Engineer: The target is the bacterial bleomycin resistance protein: MSAVLHPAIPILRIFDVDKAKEFYLDFLGFALDWEHRFTPDLPLYVQISRGGVTLHLSEHYGDGTPGSAVYIKVDNIGGFLRELHDKKARFARPDPNDQDVSINDPFGNILRFDGSRD

The starting binder is a nanobody, with numbering sequential along each chain: QVQLVESGGGLAQAGGSLRLSCAASGRSVSSLDVAWFRQPPGKEREFVAAGYALSGATYYADSVKGRFTISRDNAKNTVYLQMNSLKPEDTAVYYCAAIVLGSASYDESNTYWGQGTQVTVSS

Predicted structure:
Amino acid sequence: MSAVLHPAIPILRIFDVDKAKEFYLDFLGFALDWEHRFTPDLPLYVQISRGGVTLHLSEHYGDGTPGSAVYIKVDNIGGFLRELHDKKARFARPDPNDQDVSINDPFGNILRFDGSRD
Amino acid sequence: QVQLVESGGGLAQAGGSLRLSCAASGRSVSSLDVAWFRQPPGKEREFVAAGYALSGATYYADSVKGRFTISRDNAKNTVYLQMNSLKPEDTAVYYCAAIVLGSASYDESNTYWGQGTQVTVSS
């Protein structure tokens, strides 16, 4: 039986949980899957997802490289960009007529959304 | 399913050392975030140390910083707590805990606990 690889789960470095949740959950519409910390005063590690995309967000030093980029294909990019545009967000307000967009999170990570074949 | 079995507890003199072991089975320690907790007599369980698999980061309660060291040996699938400069206040049942990363679901069922090992430090 051959080995089967599944989609990668990027680990993105974050520095503020409230800002991360505001950006990834409230703005980008990801769902919170789970959070992990042994006590409340330890750094948080989080899994979030939307559709076929799963990301990990980590407050731990060494888990991710600041400035990492993730490339995400999007069906119906126009609908996605309209959703973001219509939110009163201080992060980005993309043009709904574009076919792709690069959006920085509050920590310097880059999310590139590409609507090719939408 | 992960199983954790602690060992290495016992009686020590103040200023002495002990090394606790937490043997894992069912999953590699390389995919687990692990922690040690302890429950002193008549007190609630308290955090001692944690080691994170991906980052390698370690964290310690203030009461044990500089005296205790958490480590792991992936080849033996075992987590250790090296306890130096022991004090009578370190007397407790020590528990190993682990959380499996990469699970698609969040809940307390992803946290596994050993049954504990007694450490007694006499003055």
């Amino acid at each position: 039986m051959s080995a089967v690889l599944h989609p990668a789960i990027p680990i993105l470095r974050i520095f503020d949980v409230d800002k991360a949740k505001e950006f990834y959950l409230d703005f980008l519409g990801f769902a919170l899957d789970w959070e992990h910390r042994f006590t409340p005063d330890l750094p948080l590690y989080v899994q979030i997802s939307r559709g076929g995309v799963t990301l990990h967000l980590s407050e731990h030093y060494g888990d991710g490289t600041p400035g990492s980029a993730v490339y995400i294909k999007v069906d119906n990019i126009g609908g996605f960009l309209r959703e973001l545009h219509d939110k009163k967000a201080r992060f980005a307000r993309p043009d709904p007529n574009d076919q792709d967009v690069s959006i920085n999170d509050p920590f310097g990570n880059i999310l590139r959304f590409d609507g090719s074949r939408d | 399913q992960v199983q954790l079995v602690e060992s290495g507890g016992g009686l020590a003199q103040a200023g002495g050392s002990l090394r606790l072991s937490c043997a894992a089975s069912g999953r590699s320690v390389s995919s687990l975030d692990v922690a040690w907790f302890r429950q002193p007599p008549g007190k609630e369980r308290e955090f001692v140390a944690a080691g994170y698999a991906l980052s390698g980061a370690t964290y310690y309660a203030d009461s044990v910083k500089g005296r205790f060291t958490i480590s792991r040996d992936n080849a033996k699938n075992t987590v250790y707590l090296q306890m130096n400069s022991l004090k009578p206040e370190d007397t407790a049942v020590y528990y190993c805990a682990a959380i499996v990363l990469g699970s698609a679901s969040y809940d307390e069922s992803n946290t596994y606990w050993g049954q504990g090992t007694q450490v007694t430090v006499s003055s």

Analyst: Every structure and binding outcome here is a computed prediction, not a measurement.

Engineer: The first candidate changes the binder's Val34 to Leu in CDR1 and Ser55 to Leu in CDR2. How does it fare?

Analyst: Predicted binding is reduced. Position 34 only grazes the target's Phe38 either way. Leu55 rests against the target's Gly62 and Asp63 but loses the backbone hydrogen bond to Asp63, and CDR3 loses contacts with the target's Trp34. The starting design remains the parent.

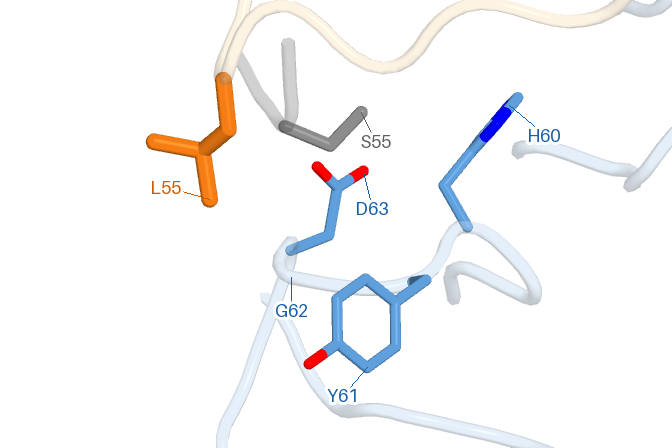
Ser55 to Leu beside the target's Gly62 and Asp63, with the old side chain gray, the new one orange and target residues blue. Dashes in these pictures mark polar contacts in a single prediction; a bond that most other predictions lack is treated as absent in the text.

Engineer: What about Ala50 to Thr with Ser55 to Lys, both in CDR2?

Analyst: That is a predicted loss. In the parent, Ala50 lies against the target's Phe38 and Ser55 meets its Gly62 and Asp63. The candidate cannot be placed reliably, so its contacts offer no explanation.

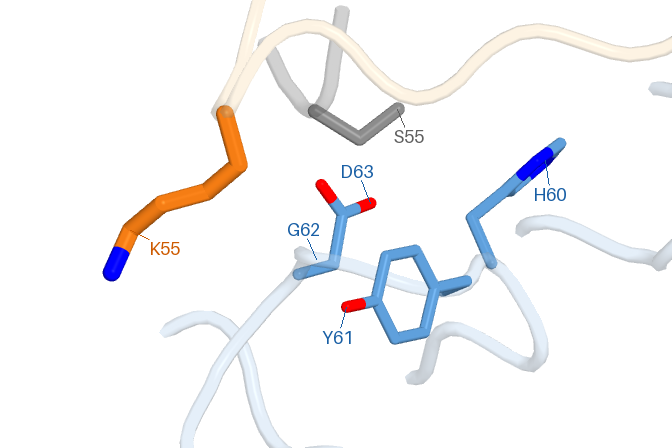
Ser55 to Lys near the target's Gly62 and Asp63.

Engineer: And Gly102 to Asp with Ser109 to Leu, in CDR3?

Analyst: Predicted binding is improved, and this becomes the parent. Gly102 only brushed the target and Ser109 had no stable contact. Now Asp102 hydrogen-bonds through its backbone to the target's Trp34, and Leu109 lies against that ring, a natural hydrophobic partner. The loop trades older Trp34 contacts for new ones and reaches the target's Tyr45 and Gln47. Neither edit can be credited alone.

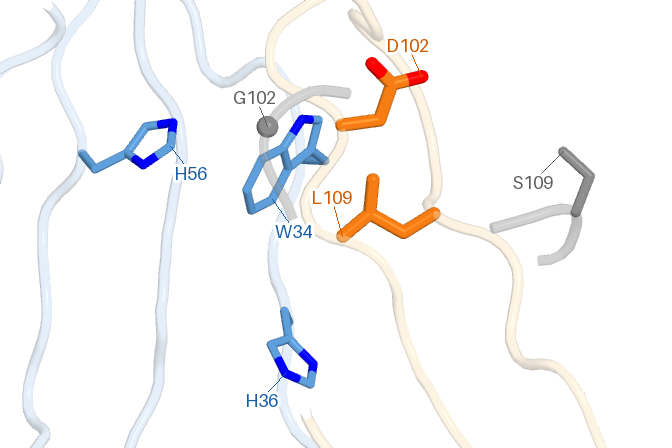
Gly102 to Asp and Ser109 to Leu, with the target's Trp34, His36 and His56.

Engineer: Next, Ala97 to Tyr and Ile99 to Tyr, at the base of CDR3?

Analyst: A large predicted loss. Tyr97 reaches the target's Phe38, but Tyr99 leaves it, which Ile99 touched along with His36, and shifts toward Trp34. The binder's Asp33 loses the target's His36, and framework Phe37 loses Phe38. The added rings probably crowd this area.

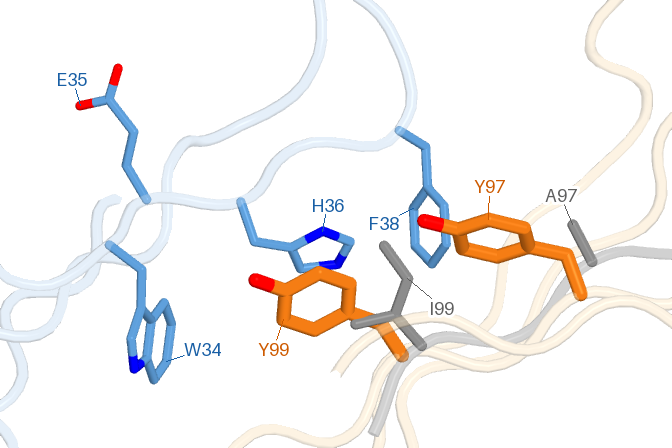
Ala97 to Tyr and Ile99 to Tyr, with the target's Trp34, His36 and Phe38.

Engineer: What does the binder's Asp33 to Gln do in CDR1?

Analyst: The modelled interaction gets stronger, so Gln33 is carried forward. Asp33 hydrogen-bonded to the target's His36 and touched Phe38. Gln33 keeps only Phe38, while the binder's Tyr52 takes up a bond to His36. A neutral side chain may suit this aromatic setting better than a charge.

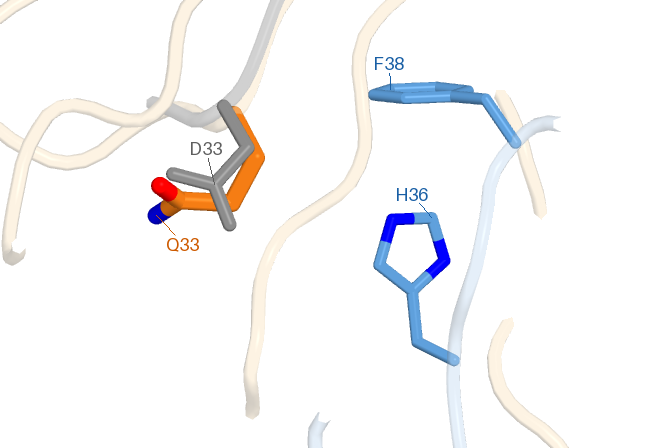
The binder's Asp33 to Gln, beside the target's His36 and Phe38.

Engineer: Then Ile99 to Val with Leu101 to Tyr, in CDR3?

Analyst: This pair gives a predicted gain and is the new parent. Val99 retains isoleucine's contacts with the target's His36 and Phe38. Tyr101, like leucine, nestles among the target's Trp34, His36 and Tyr45, but adds a hydrogen bond to His36, which the binder's Tyr52 relinquishes. Ser55 gains bonds to the target's Asp63 and the backbone of Tyr61.

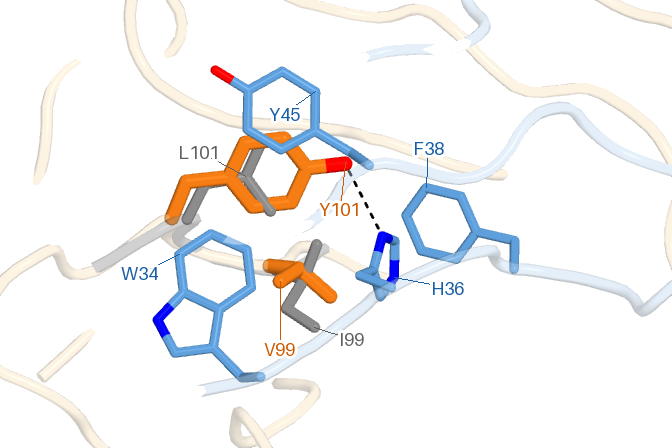
Ile99 to Val and Leu101 to Tyr among the target's Trp34, His36, Phe38 and Tyr45.

Engineer: How about Tyr52 to Phe in CDR2 with Tyr101 to Trp?

Analyst: Predicted binding is reduced. Phe52 still touches the target's Phe38 and His60, and Trp101 keeps tyrosine's partners, including the His36 hydrogen bond. The contacts don't explain the loss.

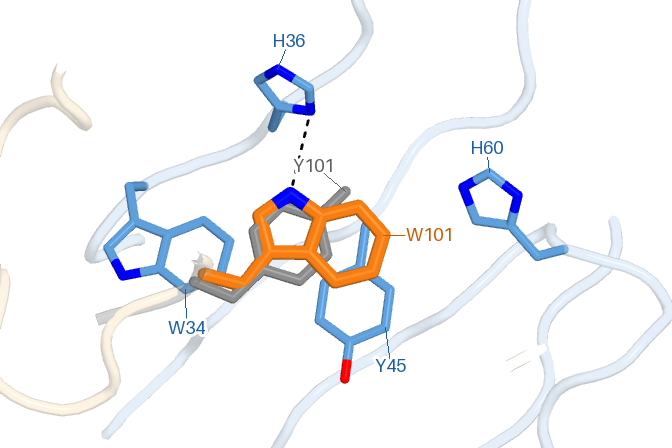
Tyr101 to Trp beside the target's Trp34, His36 and Tyr45.

Engineer: And Tyr101 to Glu with Ser105 to Arg, in CDR3?

Analyst: The modelled interaction gets much weaker. Glu101 abandons the target's His36 and Tyr45 and merely skims Trp34. Arg105 finds no lasting partner, whereas Ser105 made backbone bonds to the target's Trp34 and Gln47. Charged side chains seem poor replacements for that packing and bonding.

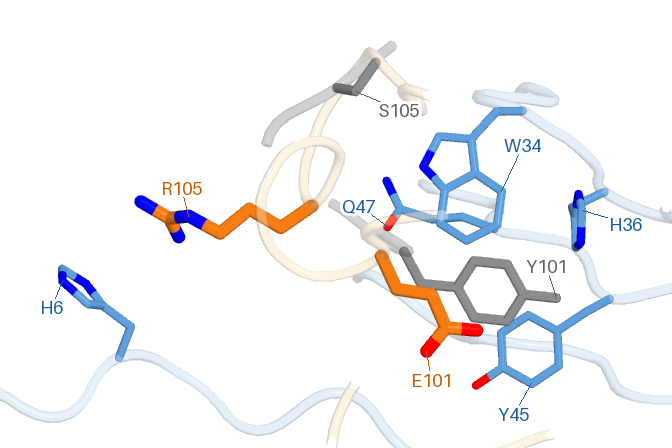
Tyr101 to Glu and Ser105 to Arg, with the target's Trp34, His36, Tyr45 and Gln47.

Engineer: What follows from Tyr101 to Arg with Ser103 to Asp?

Analyst: Predicted binding is greatly reduced. Arg101 stays against the target's Trp34 and Tyr45 and forms a salt bridge with Asp63, but loses His36. Asp103 lacks serine's backbone bond to the target's Gln47. The salt bridge apparently cannot compensate.

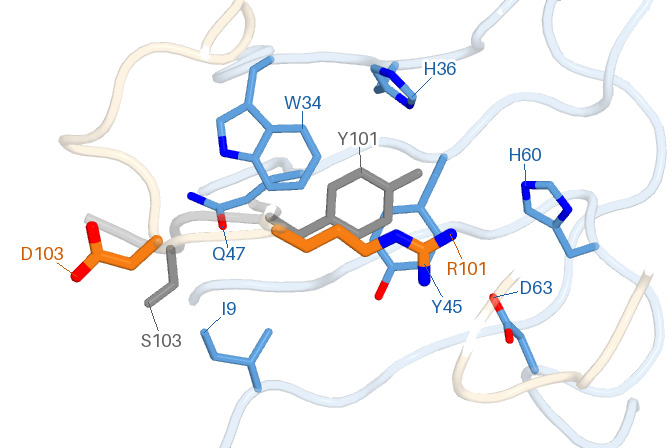
Tyr101 to Arg and Ser103 to Asp, with the target's Trp34, His36, Tyr45, Gln47 and Asp63.

Engineer: What about Val99 to Gly and Asp107 to Gly, in CDR3?

Analyst: A predicted loss. Position 107, previously marginal, gains a backbone bond with the target's Asp33. But Gly99 has no side chain to fill valine's place against the target's His36 and Phe38, and glycines may also loosen the loop.

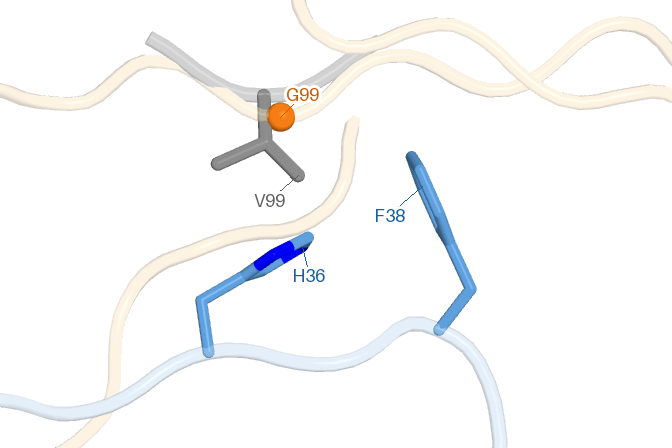
Val99 to Gly beside the target's His36 and Phe38.

Engineer: And Val99 to Asp with Tyr101 to Leu?

Analyst: The modelled interaction gets weaker. Asp99 keeps valine's partners and hydrogen-bonds to the target's His36, while Leu101 keeps the packing but loses tyrosine's bond to that residue. Moving the bond may not repay the cost of burying a charge.

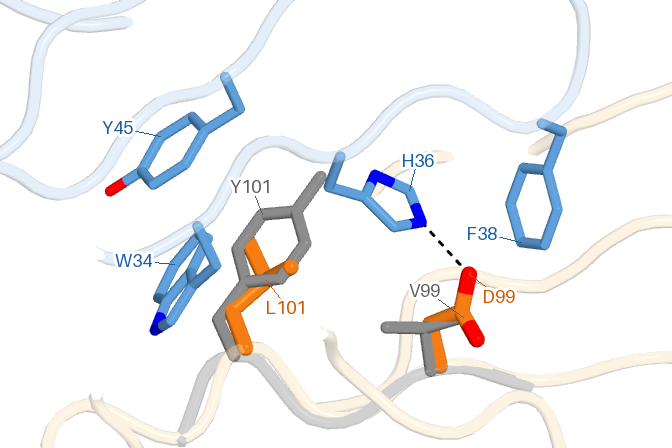
Val99 to Asp and Tyr101 to Leu among the target's Trp34, His36, Phe38 and Tyr45.

Engineer: How does Val99 to Ala with Tyr101 to Arg compare?

Analyst: It shows a large predicted loss. Ala99 still meets the target's His36 and Phe38, but Arg101 gives up tyrosine's close fit for glancing contacts with Trp34 and nearby residues. The binder's Asp102 also loses its backbone bond to Trp34.

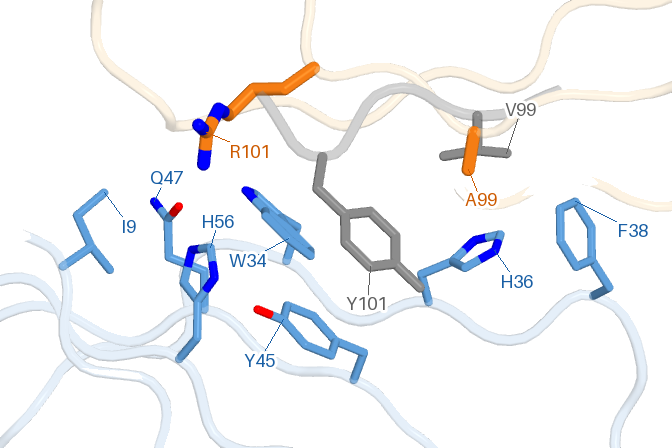
Val99 to Ala and Tyr101 to Arg, with the target's Trp34, His36, Phe38 and Tyr45.

Engineer: Next, Tyr52 to Lys with Ser103 to Tyr?

Analyst: Predicted binding falls sharply. The parent's Tyr52 lies against the target's Phe38 and His60, and its Ser103 bonds to the target's Gln47. The candidate's placement is too uncertain to say what replaces these contacts.

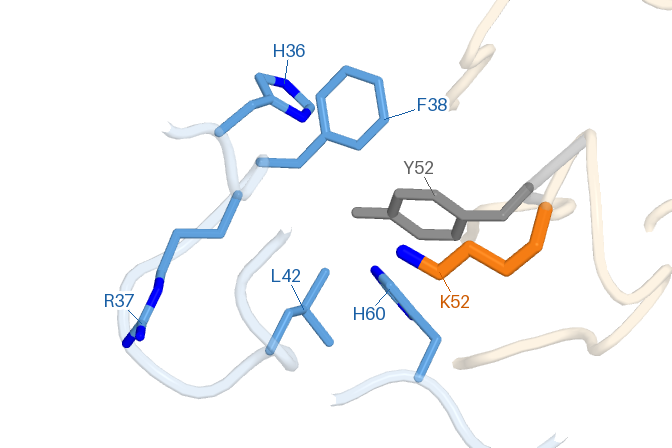
Tyr52 to Lys, with the variant laid onto the earlier design's pose near the target's Phe38 and His60.

Engineer: What about Tyr101 to Ser by itself?

Analyst: A large predicted loss, attributable to this edit alone. Ser101 hardly reaches the target's Trp34 and loses His36 and Tyr45. A hydroxyl seems insufficient without the ring that provides reach and packing.

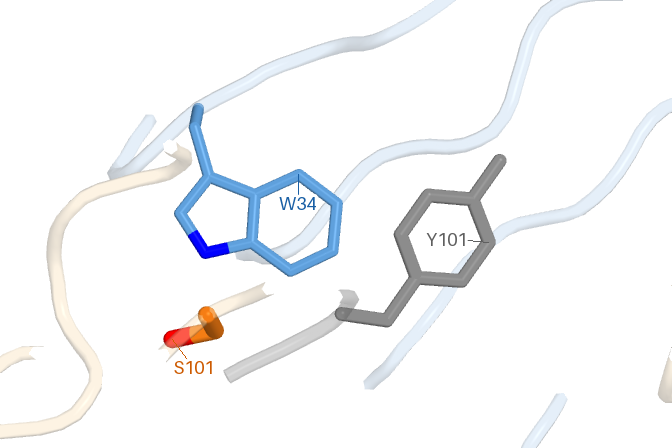
Tyr101 to Ser near the target's Trp34, with the old binder laid onto the new pose.

Engineer: And Ser55 to His in CDR2?

Analyst: Predicted binding is essentially unchanged, and the parent stays. His55 trades serine's bonds with the target's Tyr61 and Asp63 for one to the backbone of Gly62. This target loop seems to accept different polar partners.

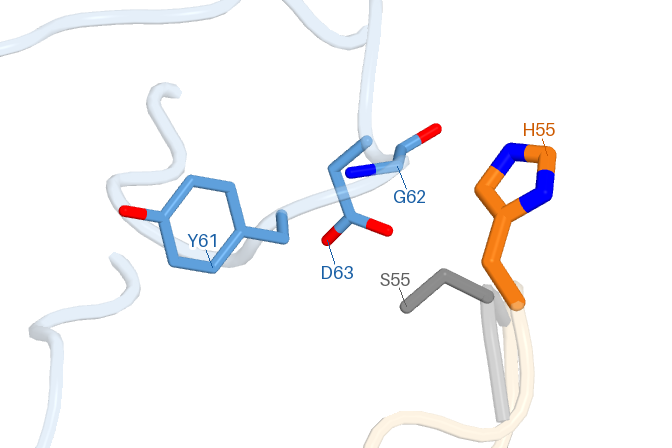
Ser55 to His beside the target's Tyr61, Gly62 and Asp63.

Engineer: How about Val34 to Met in CDR1 with Tyr106 to Arg in CDR3?

Analyst: The modelled interaction holds about level, so neither is kept. Met34, like valine, only grazes the target's Phe38. Arg106 keeps tyrosine's contact with the target's Asp33 and adds a salt bridge, perhaps offset by hydrogen bonds lost at the binder's Ser55 and Ser105.

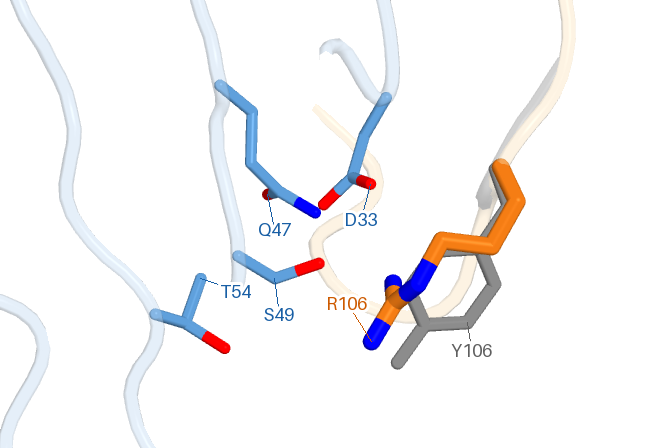
Tyr106 to Arg, with the target's Asp33, Gln47 and Ser49.

Engineer: And Tyr101 to Arg by itself?

Analyst: Predicted binding is much reduced. Arg101 keeps the target's Trp34 and Tyr45 but loses His36, and the binder's Asp102 and Ser103 lose their backbone bonds. Tyrosine's fit probably helps hold the surrounding loop in place.

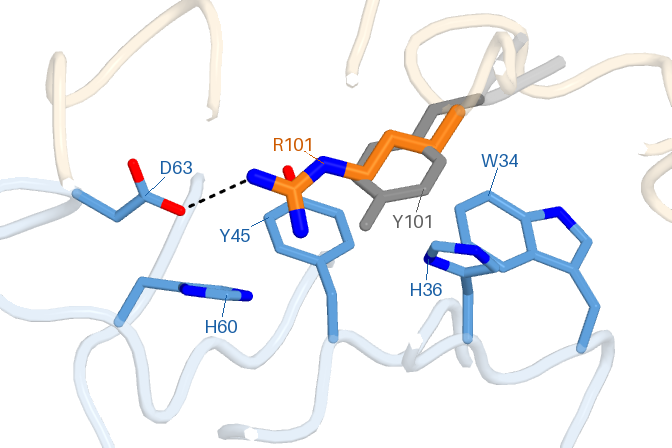
Tyr101 to Arg, with the target's Trp34, His36, Tyr45 and Asp63.

Engineer: Which design is best overall?

Analyst: The one carrying Asp33 to Gln, Ile99 to Val, Leu101 to Tyr, Gly102 to Asp and Ser109 to Leu. Its predicted binding is far better than the start's, with a confidently modelled interface: QVQLVESGGGLAQAGGSLRLSCAASGRSVSSLQVAWFRQPPGKEREFVAAGYALSGATYYADSVKGRFTISRDNAKNTVYLQMNSLKPEDTAVYYCAAVVYDSASYDELNTYWGQGTQVTVSS

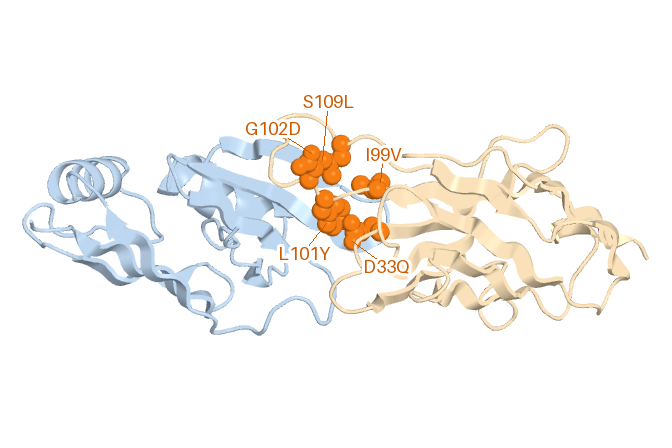
The final complex, with the target pale blue, the binder pale orange and side chains that differ from the start as orange spheres.

Engineer: What does this target want from a binder?

Analyst: The predictions favor close, mostly uncharged packing around its aromatic residues. The clearest case is binder position 101, where tyrosine fits among the target's Trp34, His36 and Tyr45 and hydrogen-bonds to His36. The target's Phe38 is surrounded by the binder's Gln33, Ala35, Phe37, Ala50, Tyr52 and Val99, with a neutral residue favored at 33 and a compact hydrophobic one at 99.

The binder's Leu109 covers the target's Trp34, while the backbone at 102, 103 and 105 bonds to Trp34 and Gln47. The binder's Phe47 and Tyr59, never varied, meet the target's Leu42, and polar Ser or His suits binder position 55.

The predictions argue against small or charged residues at 101, and against pairing bulky rings at 97 and 99. They also caution against chasing salt bridges, since neither candidate that gained one improves predicted binding.